Designing a minibinder for sporulation initiation phosphotransferase F

Our target is sporulation initiation phosphotransferase F: MCEIRPVPGDHPFSILITDDDSETRESLREIFEPAGYRTLLAETGEEALDIAQAEDVHLALMDMHLPRISGLETMQLIRQIKGVLPMILISADQDDNLLRKALSAHAFCVLAKPVSRHVVIYVVSRAMEKFYRADPPGAVG

We start from this 64-residue minibinder: QKRLSKKSEKEYRKAYEELKKDFEGILEEFRSKLEDEELREEAENVLKNFAQQFEFLKLWFESQ

Backbone model:
Amino acid sequence: MCEIRPVPGDHPFSILITDDDSETRESLREIFEPAGYRTLLAETGEEALDIAQAEDVHLALMDMHLPRISGLETMQLIRQIKGVLPMILISADQDDNLLRKALSAHAFCVLAKPVSRHVVIYVVSRAMEKFYRADPPGAVG
Amino acid sequence: QKRLSKKSEKEYRKAYEELKKDFEGILEEFRSKLEDEELREEAENVLKNFAQQFEFLKLWFESQ
């Protein structure tokens, strides 16, 4: 057996960006592609689900307000087919009810609009570190 | 009904300390922007989003 398995990092990590507003999708792409990520763009929850099934996706940014199925509903559907995928919900409304529903869908976090470059880069970096960094044996003492 | 496992409490404490450390770094970086009226709104939005991360963590802990 090969001692070393190829890690997903042989290719850029892929971020699925789902928002029905094209300016927002392009804005997020312009943040993450120069930072070395591959971006996958969706306008709807249905398209996001199709991409999550067909592509190697490492993180999803999901706007709450989407046509037909909401971002939260989309996350719940994607969770049924991808067990370990950090998903970040973006919403104008952040009451306790939304936060509890996002928690139930196993969201990594929820971000409040308007979202700055600083915040979105930070939370994506945190999620990538947590989900895709190898844990050495006995490293946390 | 609020009895939580030692594992969940340890995970909460670790996550809380990491978030606190990150928040302190961002606050230091944004300190001058909070004093500038033109930049204050952006800085406050960043801090609001970080405060929400603490609330999300608290809700996670309560659901364990």
């Amino acid at each position: 057996m090969c001692e070393i398995r190829p890690v997903p990092g042989d290719h850029p990590f892929s971020i699925l960006i789902t928002d029905d507003d094209s300016e927002t999708r392009e804005s997020l792409r312009e943040i993450f592609e120069p930072a070395g990520y591959r971006t996958l763009l969706a306008e709807t929850g249905e398209e996001a689900l199709d991409i999550a099934q067909a592509e190697d996706v490492h993180l999803a940014l999901m706007d709450m307000h989407l046509p037909r199925i909401s971002g939260l509903e989309t996350m719940q559907l994607i969770r049924q087919i991808k067990g370990v995928l950090p998903m970040i919900l973006i919403s104008a409304d952040q009451d306790d009810n939304l936060l509890r529903k996002a928690l139930s869908a196993h969201a990594f976090c929820v971000l409040a609009k308007p979202v700055s470059r600083h915040v979105v880069i930070y939370v994506v970096s945190r999620a990538m570190e947590k989900f895709y960094r190898a844990d050495p044996p006995g490293a946390v003492g | 009904q609020k009895r939580l496992s030692k594992k969940s409490e340890k995970e909460y404490r670790k996550a809380y300390e990491e978030l606190k450390k990150d928040f302190e770094g961002i606050l230091e970086e944004f300190r001058s922007k909070l004093e500038d009226e033109e930049l204050r709104e952006e800085a406050e939005n960043v801090l609001k989003n970080f405060a929400q991360q603490f609330e999300f963590l608290k809700l996670w802990f309560e659901s364990q």

Every structure and outcome here comes from computation, and none has been measured.

The first design changes binder Glu29 to Thr, Val46 to Ala, Phe50 to Ile and Ser63 to Trp. Val46 and Phe50, on the second helix, rest on target Val119 and Tyr122, while Glu29 and Ser63 graze target His118 and Leu103. This variant is predicted to bind more weakly than the starting design, our running best. It has no reliable placement on the target, perhaps because two hydrophobic contact residues have shrunk.

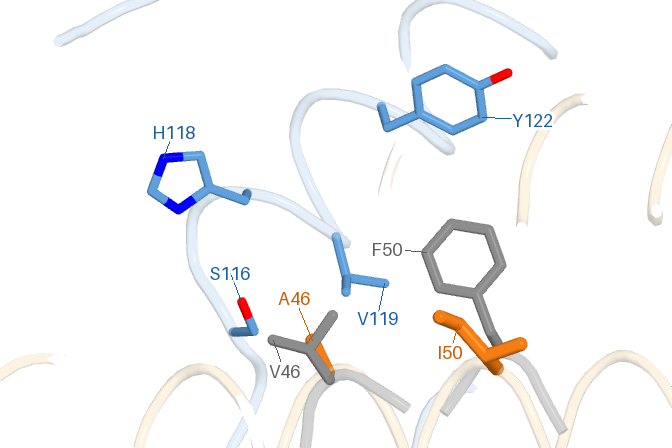
Val46 to Ala and Phe50 to Ile near target Val119 and Tyr122, with old side chains gray, new ones orange and target residues blue. The close-ups each come from a single predicted structure, whose polar contacts are dashed; a bond that most other predictions lack is treated as absent in the text.

Next come Phe30 to Gly, Gln52 to Phe, Glu55 to Arg and Phe56 to Val. Phe30 meets target His118, Gln52 hydrogen-bonds to the target's Val110 backbone, and Glu55 sits near target Asp96. Phe56 fills a hydrophobic target patch of Leu99, Ala102, Leu103, Ala107, Cys109 and Val110. Predicted affinity falls. The new contacts are uncertain, but losing both original rings plausibly costs packing.

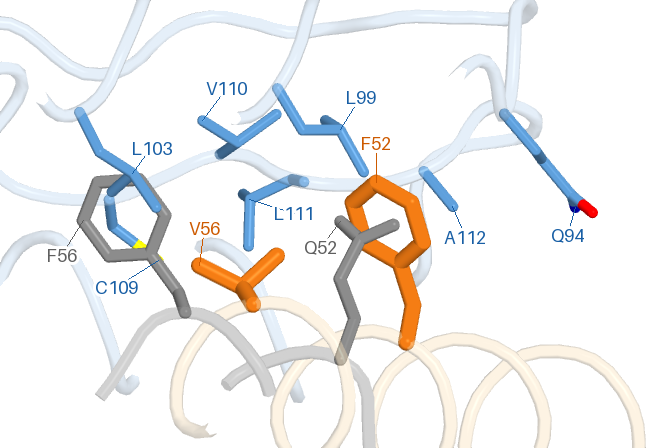
Phe56 to Val and Gln52 to Phe, with target Gln94, Leu99, Leu103 and Val110.

Now take Asp22 to Tyr, Phe30 to Asp and Glu55 to Asn. On the first helix, Asp22 hydrogen-bonds to target Tyr122 and Phe30 covers target His118, while Glu55 faces target Asp96. In silico, this looks like a downgrade. No dependable pose emerges, and disturbing the first helix's contacts may be why.

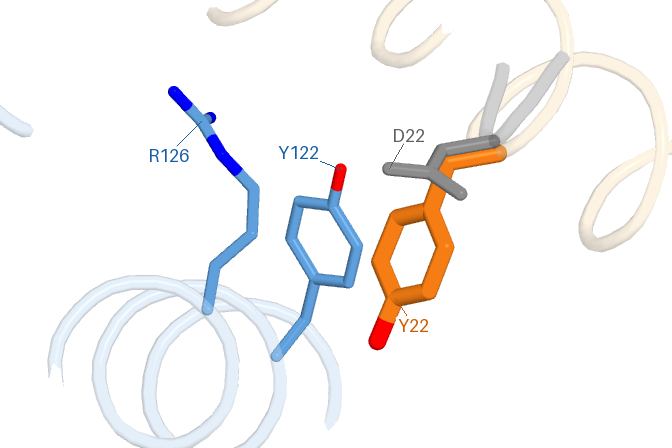
Asp22 to Tyr, laid onto the earlier pose beside target Tyr122 and Arg126.

We turn to Gln52 to Met, alone. Besides its bond to the target backbone, this second-helix glutamine lies against target Gln94 and Leu99. The variant is predicted to be a stronger binder and becomes the running best. Methionine gives up the hydrogen bond and settles against target Gln94, Val110, Leu111 and Ala112, while binder Asn45 gains a bond to the target's Pro114 backbone. A flexible, nonpolar chain seems to suit this hydrophobic strand.

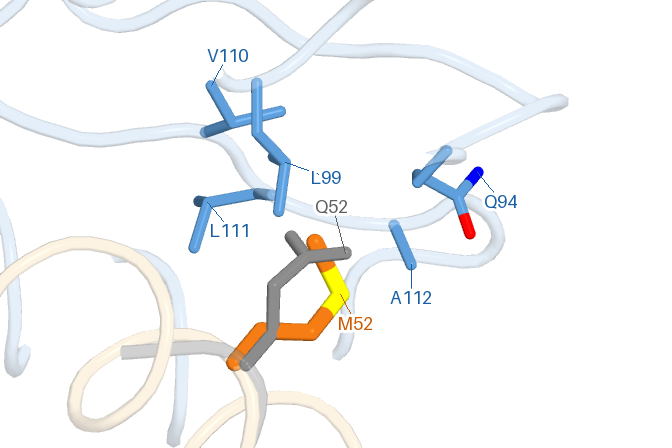
Gln52 to Met, with target Gln94, Leu99, Val110, Leu111 and Ala112.

On that background we try Asp22 to Leu, Glu42 to Ala, Phe50 to Tyr and Phe56 to Tyr. Asp22 here pairs with target Arg126, Glu42 brushes target Ser116, and the phenylalanines meet target Tyr122 and the hydrophobic patch. Computed affinity falls sharply, with no clear binding arrangement. Removing a salt bridge and burying hydroxyl groups could both contribute.

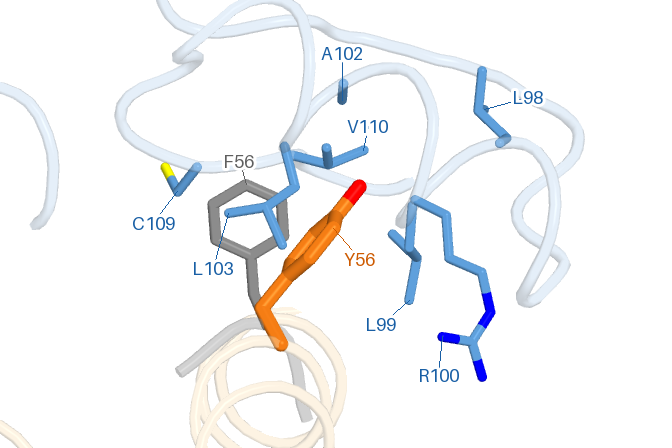
Phe56 to Tyr, overlaid on the earlier pose near target Leu99, Ala102 and Leu103.

Consider Ser8 to Ala, Gln53 to Leu and Glu55 to Arg. Ser8 has no lasting target contact, Gln53 touches target Cys109 and bonds to the Val110 backbone, and Glu55 still faces the like charge of target Asp96. By computation this is a large upgrade, and we carry all three substitutions forward. Leu53 nestles against target Cys109, Tyr122 and Val123. Arg55 forms a salt bridge with target Asp96, bonds to the Gln94 backbone and lies along Leu99. Added hydrophobic burial and repulsion turned into attraction probably help, though neither is tested alone.

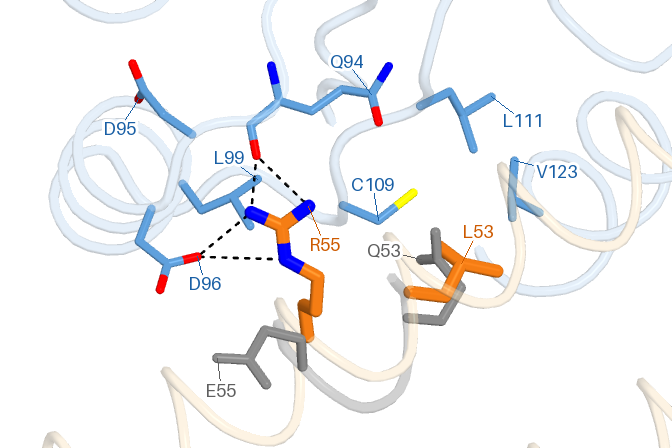
Gln53 to Leu and Glu55 to Arg, with target Gln94, Asp96, Cys109 and Val123.

Glu29 to Gln removes a first-helix charge that just reaches target His118. Predicted binding is about the same as for the running best, so Glu29 stays. Glutamine only skims target Met1 and His118, suggesting that this edge position contributes little.

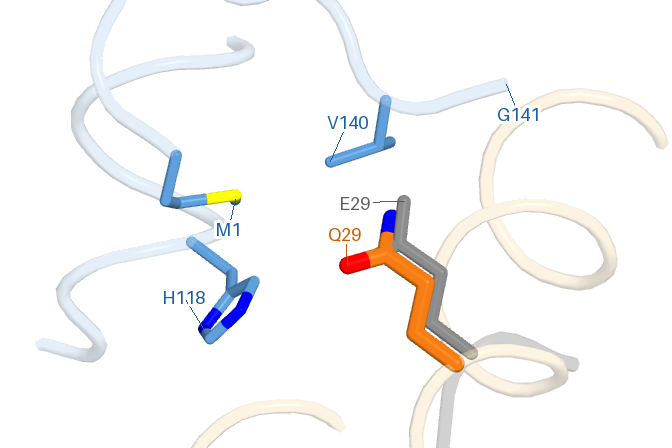
Glu29 to Gln, with target Met1 and His118.

The next design has Leu53 to Met, Arg55 to Lys and Ser63 to Glu. Leu53 sits against target Cys109, Tyr122 and Val123, Arg55 engages target Asp96 and Gln94, and Ser63 grazes target Leu103. Expected affinity drops. Lysine keeps the salt bridge but loses the backbone bond, methionine loses target Cys109, and Glu63 leans on the nonpolar Leu103. Preserving charge and hydrophobicity at 55 and 53 may be insufficient without the same shapes.

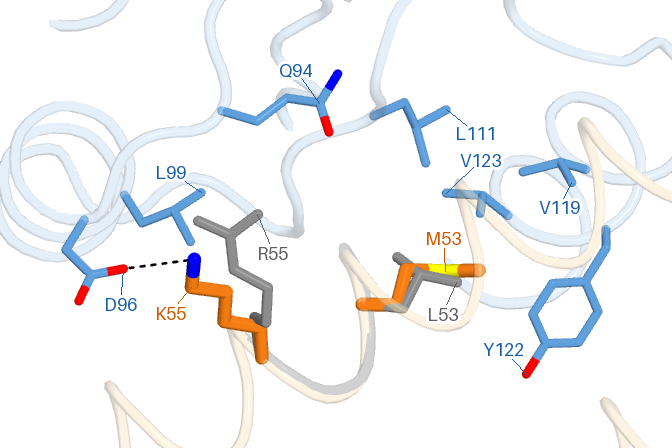
Leu53 to Met and Arg55 to Lys, with target Gln94, Asp96, Tyr122 and Val123.

Then we have Lys48 to Leu, Arg55 to Glu and Leu59 to Met. Lys48 bonds to the target's Lys113 backbone, Arg55 pairs with target Asp96, and Leu59 touches target Asp96, Leu99 and Arg100. In silico, this is a large downgrade. No trustworthy pose remains, and restoring a negative charge beside Asp96 is a likely contributor.

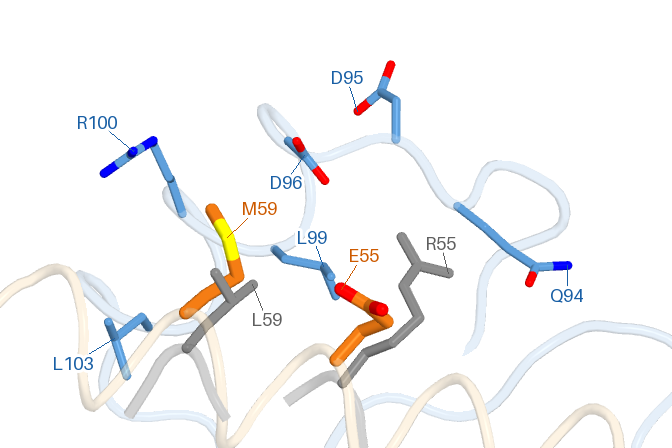
Leu59 to Met and Arg55 to Glu, with target Asp96, Leu99 and Arg100.

What about Glu18 to Asp, Ile26 to Leu, Phe56 to Val and Leu59 to Ile? Glu18 brushes target Arg126, Ile26 meets target His118 and Tyr122, and Phe56 and Leu59 share target Leu99. The variant is predicted to bind far more weakly and cannot be placed reliably. Valine probably underfills the patch, and both it and isoleucine branch near the backbone, which helices tend to disfavor.

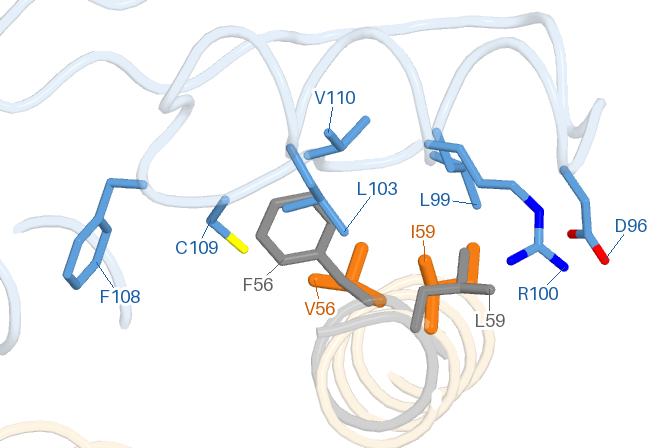
Phe56 to Val and Leu59 to Ile, with target Leu99, Leu103 and Val110.

Now come Glu29 to Lys, Asn45 to Arg and Met52 to Ile. Glu29 skims target His118, Asn45 touches target Ser116, and Met52 spans target Gln94, Leu99, Val110 and Ala112. Modelled affinity falls steeply, leaving the contacts unresolved. Isoleucine may lack methionine's reach, but the charge changes could also matter.

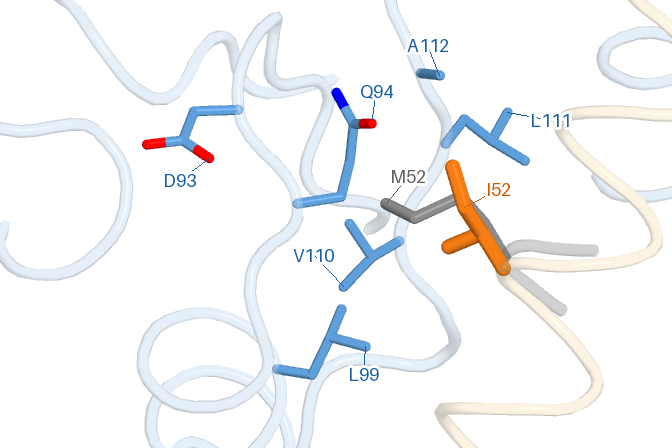
Met52 to Ile, with target Gln94, Leu99, Val110 and Ala112.

Glu41 to Gln alters a second-helix residue with no persistent target contact. Computationally it looks like a wash, and we keep Glu41. Glutamine finds no steady partner either, which probably explains the indifference.

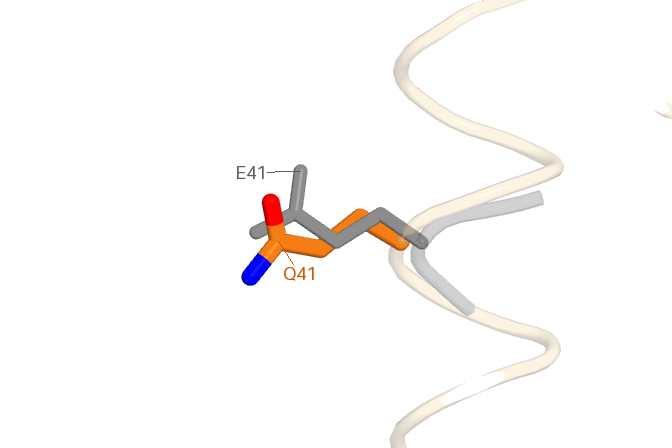
Glu41 to Gln, with no target residue near enough to draw.

Our next substitutions are Arg3 to Pro, Asn45 to Arg, Leu47 to Ile and Trp60 to Tyr. Arg3, in a loop, and Leu47 make no steady target contact, while Asn45 touches target Ser116 and Trp60 covers target Leu103. This variant is a stronger predicted binder, so all four join the running best. Arg45 reaches target Pro114 as well as Ser116, and Tyr60 retains Leu103. Arginine's longer chain may add useful packing, but it also appeared in a much poorer design, and we cannot assign the credit.

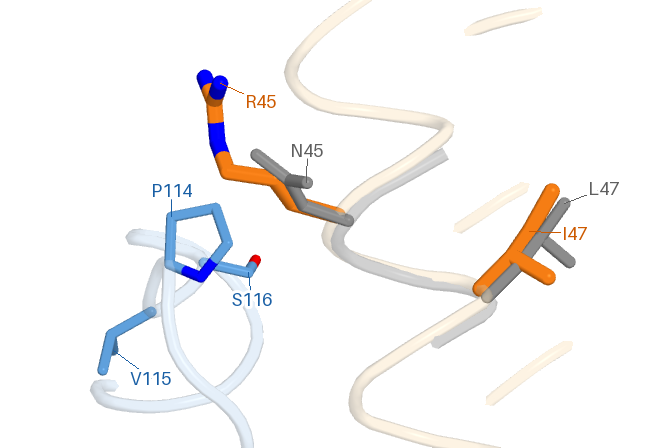
Asn45 to Arg and Leu47 to Ile, with target Pro114, Val115 and Ser116.

From there we try Ile26 to Leu, Glu42 to Gln, Asn49 to Thr and Phe56 to Met. Ile26 rests on target Tyr122 and Phe56 fills the patch. Glu42 hydrogen-bonds along target Ser116 to His118, and Asn49 to the target backbone at Ala112 and Pro114. Predicted affinity plunges, and no convincing pose is found. Disrupted hydrogen bonds and the missing ring are both plausible causes.

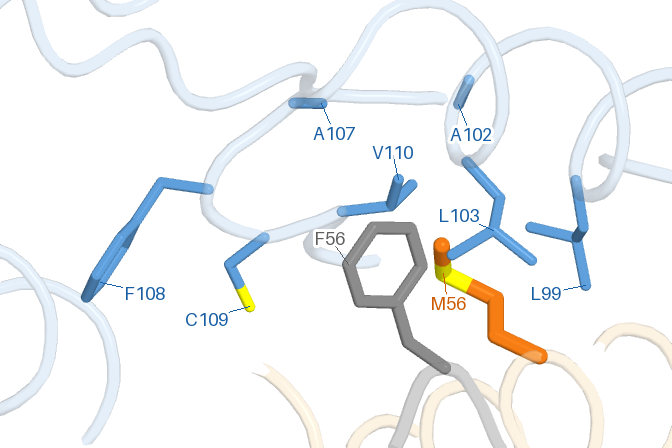
Phe56 to Met, with target Leu99, Ala102, Leu103 and Cys109.

Take Asp22 to Val, Lys48 to Tyr, Leu59 to Phe and Tyr60 to Phe. On the target, the aspartate holds Tyr122 and Arg126, the lysine Ala112 and Lys113, the leucine Asp96 and Leu99, and the tyrosine Leu103. The calculation points to a downgrade. Val22 loses the hydrogen bond and salt bridge, and Tyr48 trades the backbone bond for one to target Gln94. Binder Ile26 loses target Tyr122, and binder Phe56 loses target Leu99 and Ala107, possibly through crowding by the new ring at 59.

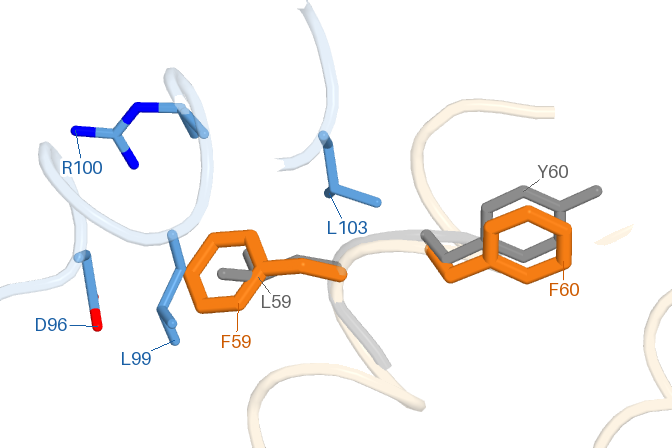
Leu59 to Phe and Tyr60 to Phe, with target Asp96, Leu99, Arg100 and Leu103.

Glu11 to Leu, Ala15 to Glu and Phe23 to Lys all change first-helix residues without steady target contacts. The variant is predicted to be a far weaker binder, with no settled pose. Interface contacts do not explain this, though lysine at 23 might disturb packing between the binder's own helices.

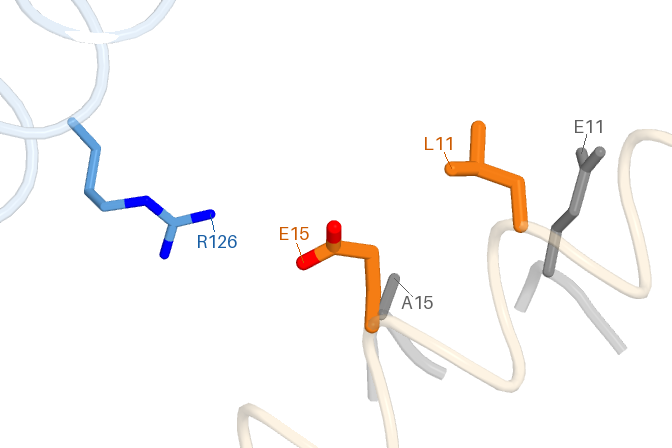
Ala15 to Glu and Glu11 to Leu, laid onto the earlier pose with target Arg126.

Another design combines Glu29 to Ser, Lys48 to Met, Phe56 to Trp and Tyr60 to Lys. The original residues respectively graze target His118, bond to the target's Lys113 backbone, fill the patch and cover target Leu103. Computed affinity declines. Trp56 keeps the patch and adds a bond to the target's Phe108 backbone, but Met48 loses its backbone bond, binder Met52 leaves target Val110, and Lys60 approaches target Lys130. Those losses and the like charges may outweigh anything tryptophan adds.

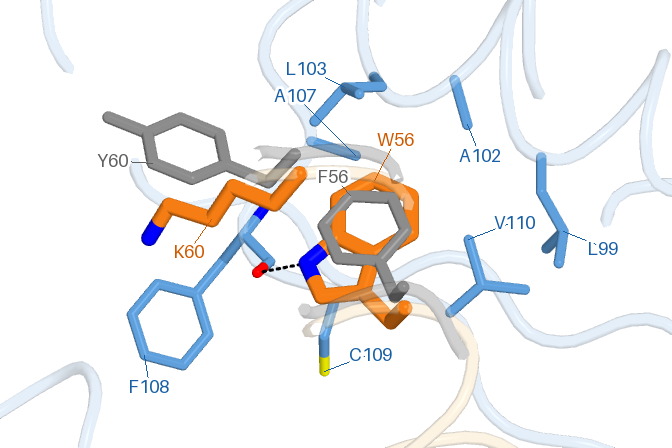
Phe56 to Trp and Tyr60 to Lys, with target Leu99, Leu103, Phe108 and Val110.

Now consider Ile26 to Val, Arg55 to Gln, Leu59 to Phe and Tyr60 to Ala. Ile26 touches target Tyr122, Arg55 and Leu59 both engage target Asp96 and Leu99, and Tyr60 meets target Leu103. In silico, this is a severe downgrade. Gln55 loses both the salt bridge and the bond to target Gln94, and Val26 no longer reaches Tyr122. Phe59 and Ala60 stay in contact, and binder Glu29 gains a bond to target His118, apparently too little to compensate.

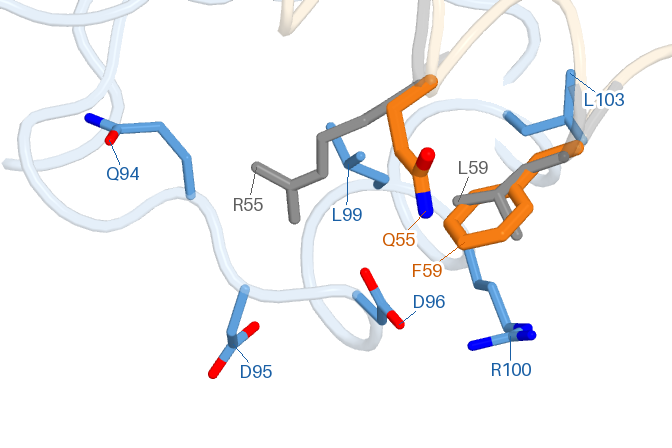
Leu59 to Phe and Arg55 to Gln, with target Gln94, Asp96, Leu99 and Arg100.

The overall best design carries Arg3 to Pro, Ser8 to Ala, Asn45 to Arg, Leu47 to Ile, Gln52 to Met, Gln53 to Leu, Glu55 to Arg and Trp60 to Tyr. It is predicted to bind far better than the start, through a confidently modelled interface.

Here is its sequence: QKPLSKKAEKEYRKAYEELKKDFEGILEEFRSKLEDEELREEAERVIKNFAMLFRFLKLYFESQ

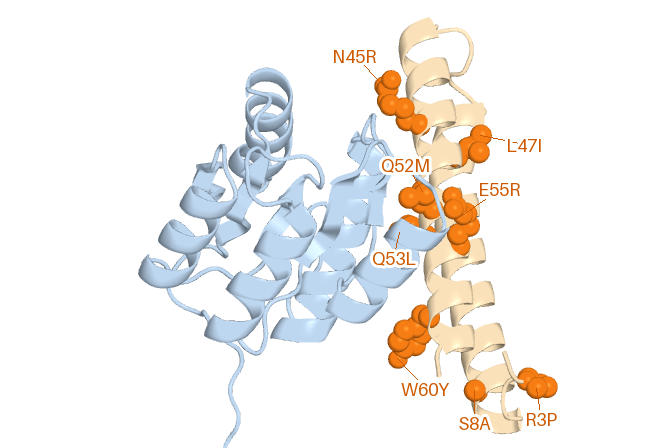
The final complex, with the target pale blue, the binder pale orange and side chains that differ from the start as orange spheres.

So what does this target want? The predictions favor a second helix with a hydrophobic center: flexible Met52 along the target strand at Val110, Leu53 against target Cys109 and Val123, and Phe56 in the patch around target Leu99 and Leu103, supported by Leu59 and an aromatic residue at 60. Among the gains, only Met52 is established by a single substitution.

Around that center, they favor matched polar partners: Arg55 for target Asp96 and Gln94, Glu42 for target Ser116 and His118, and Lys48 and Asn49 for the target backbone from Ala112 to Pro114. On the first helix, Asp22 pairs with target Tyr122 and Arg126, while Ile26 and Phe30 supply packing. Judging from combined substitutions, the predictions disfavor replacing Phe56, placing an acid at 55, stripping away these polar contacts, or putting charge where the binder's own helices may pack.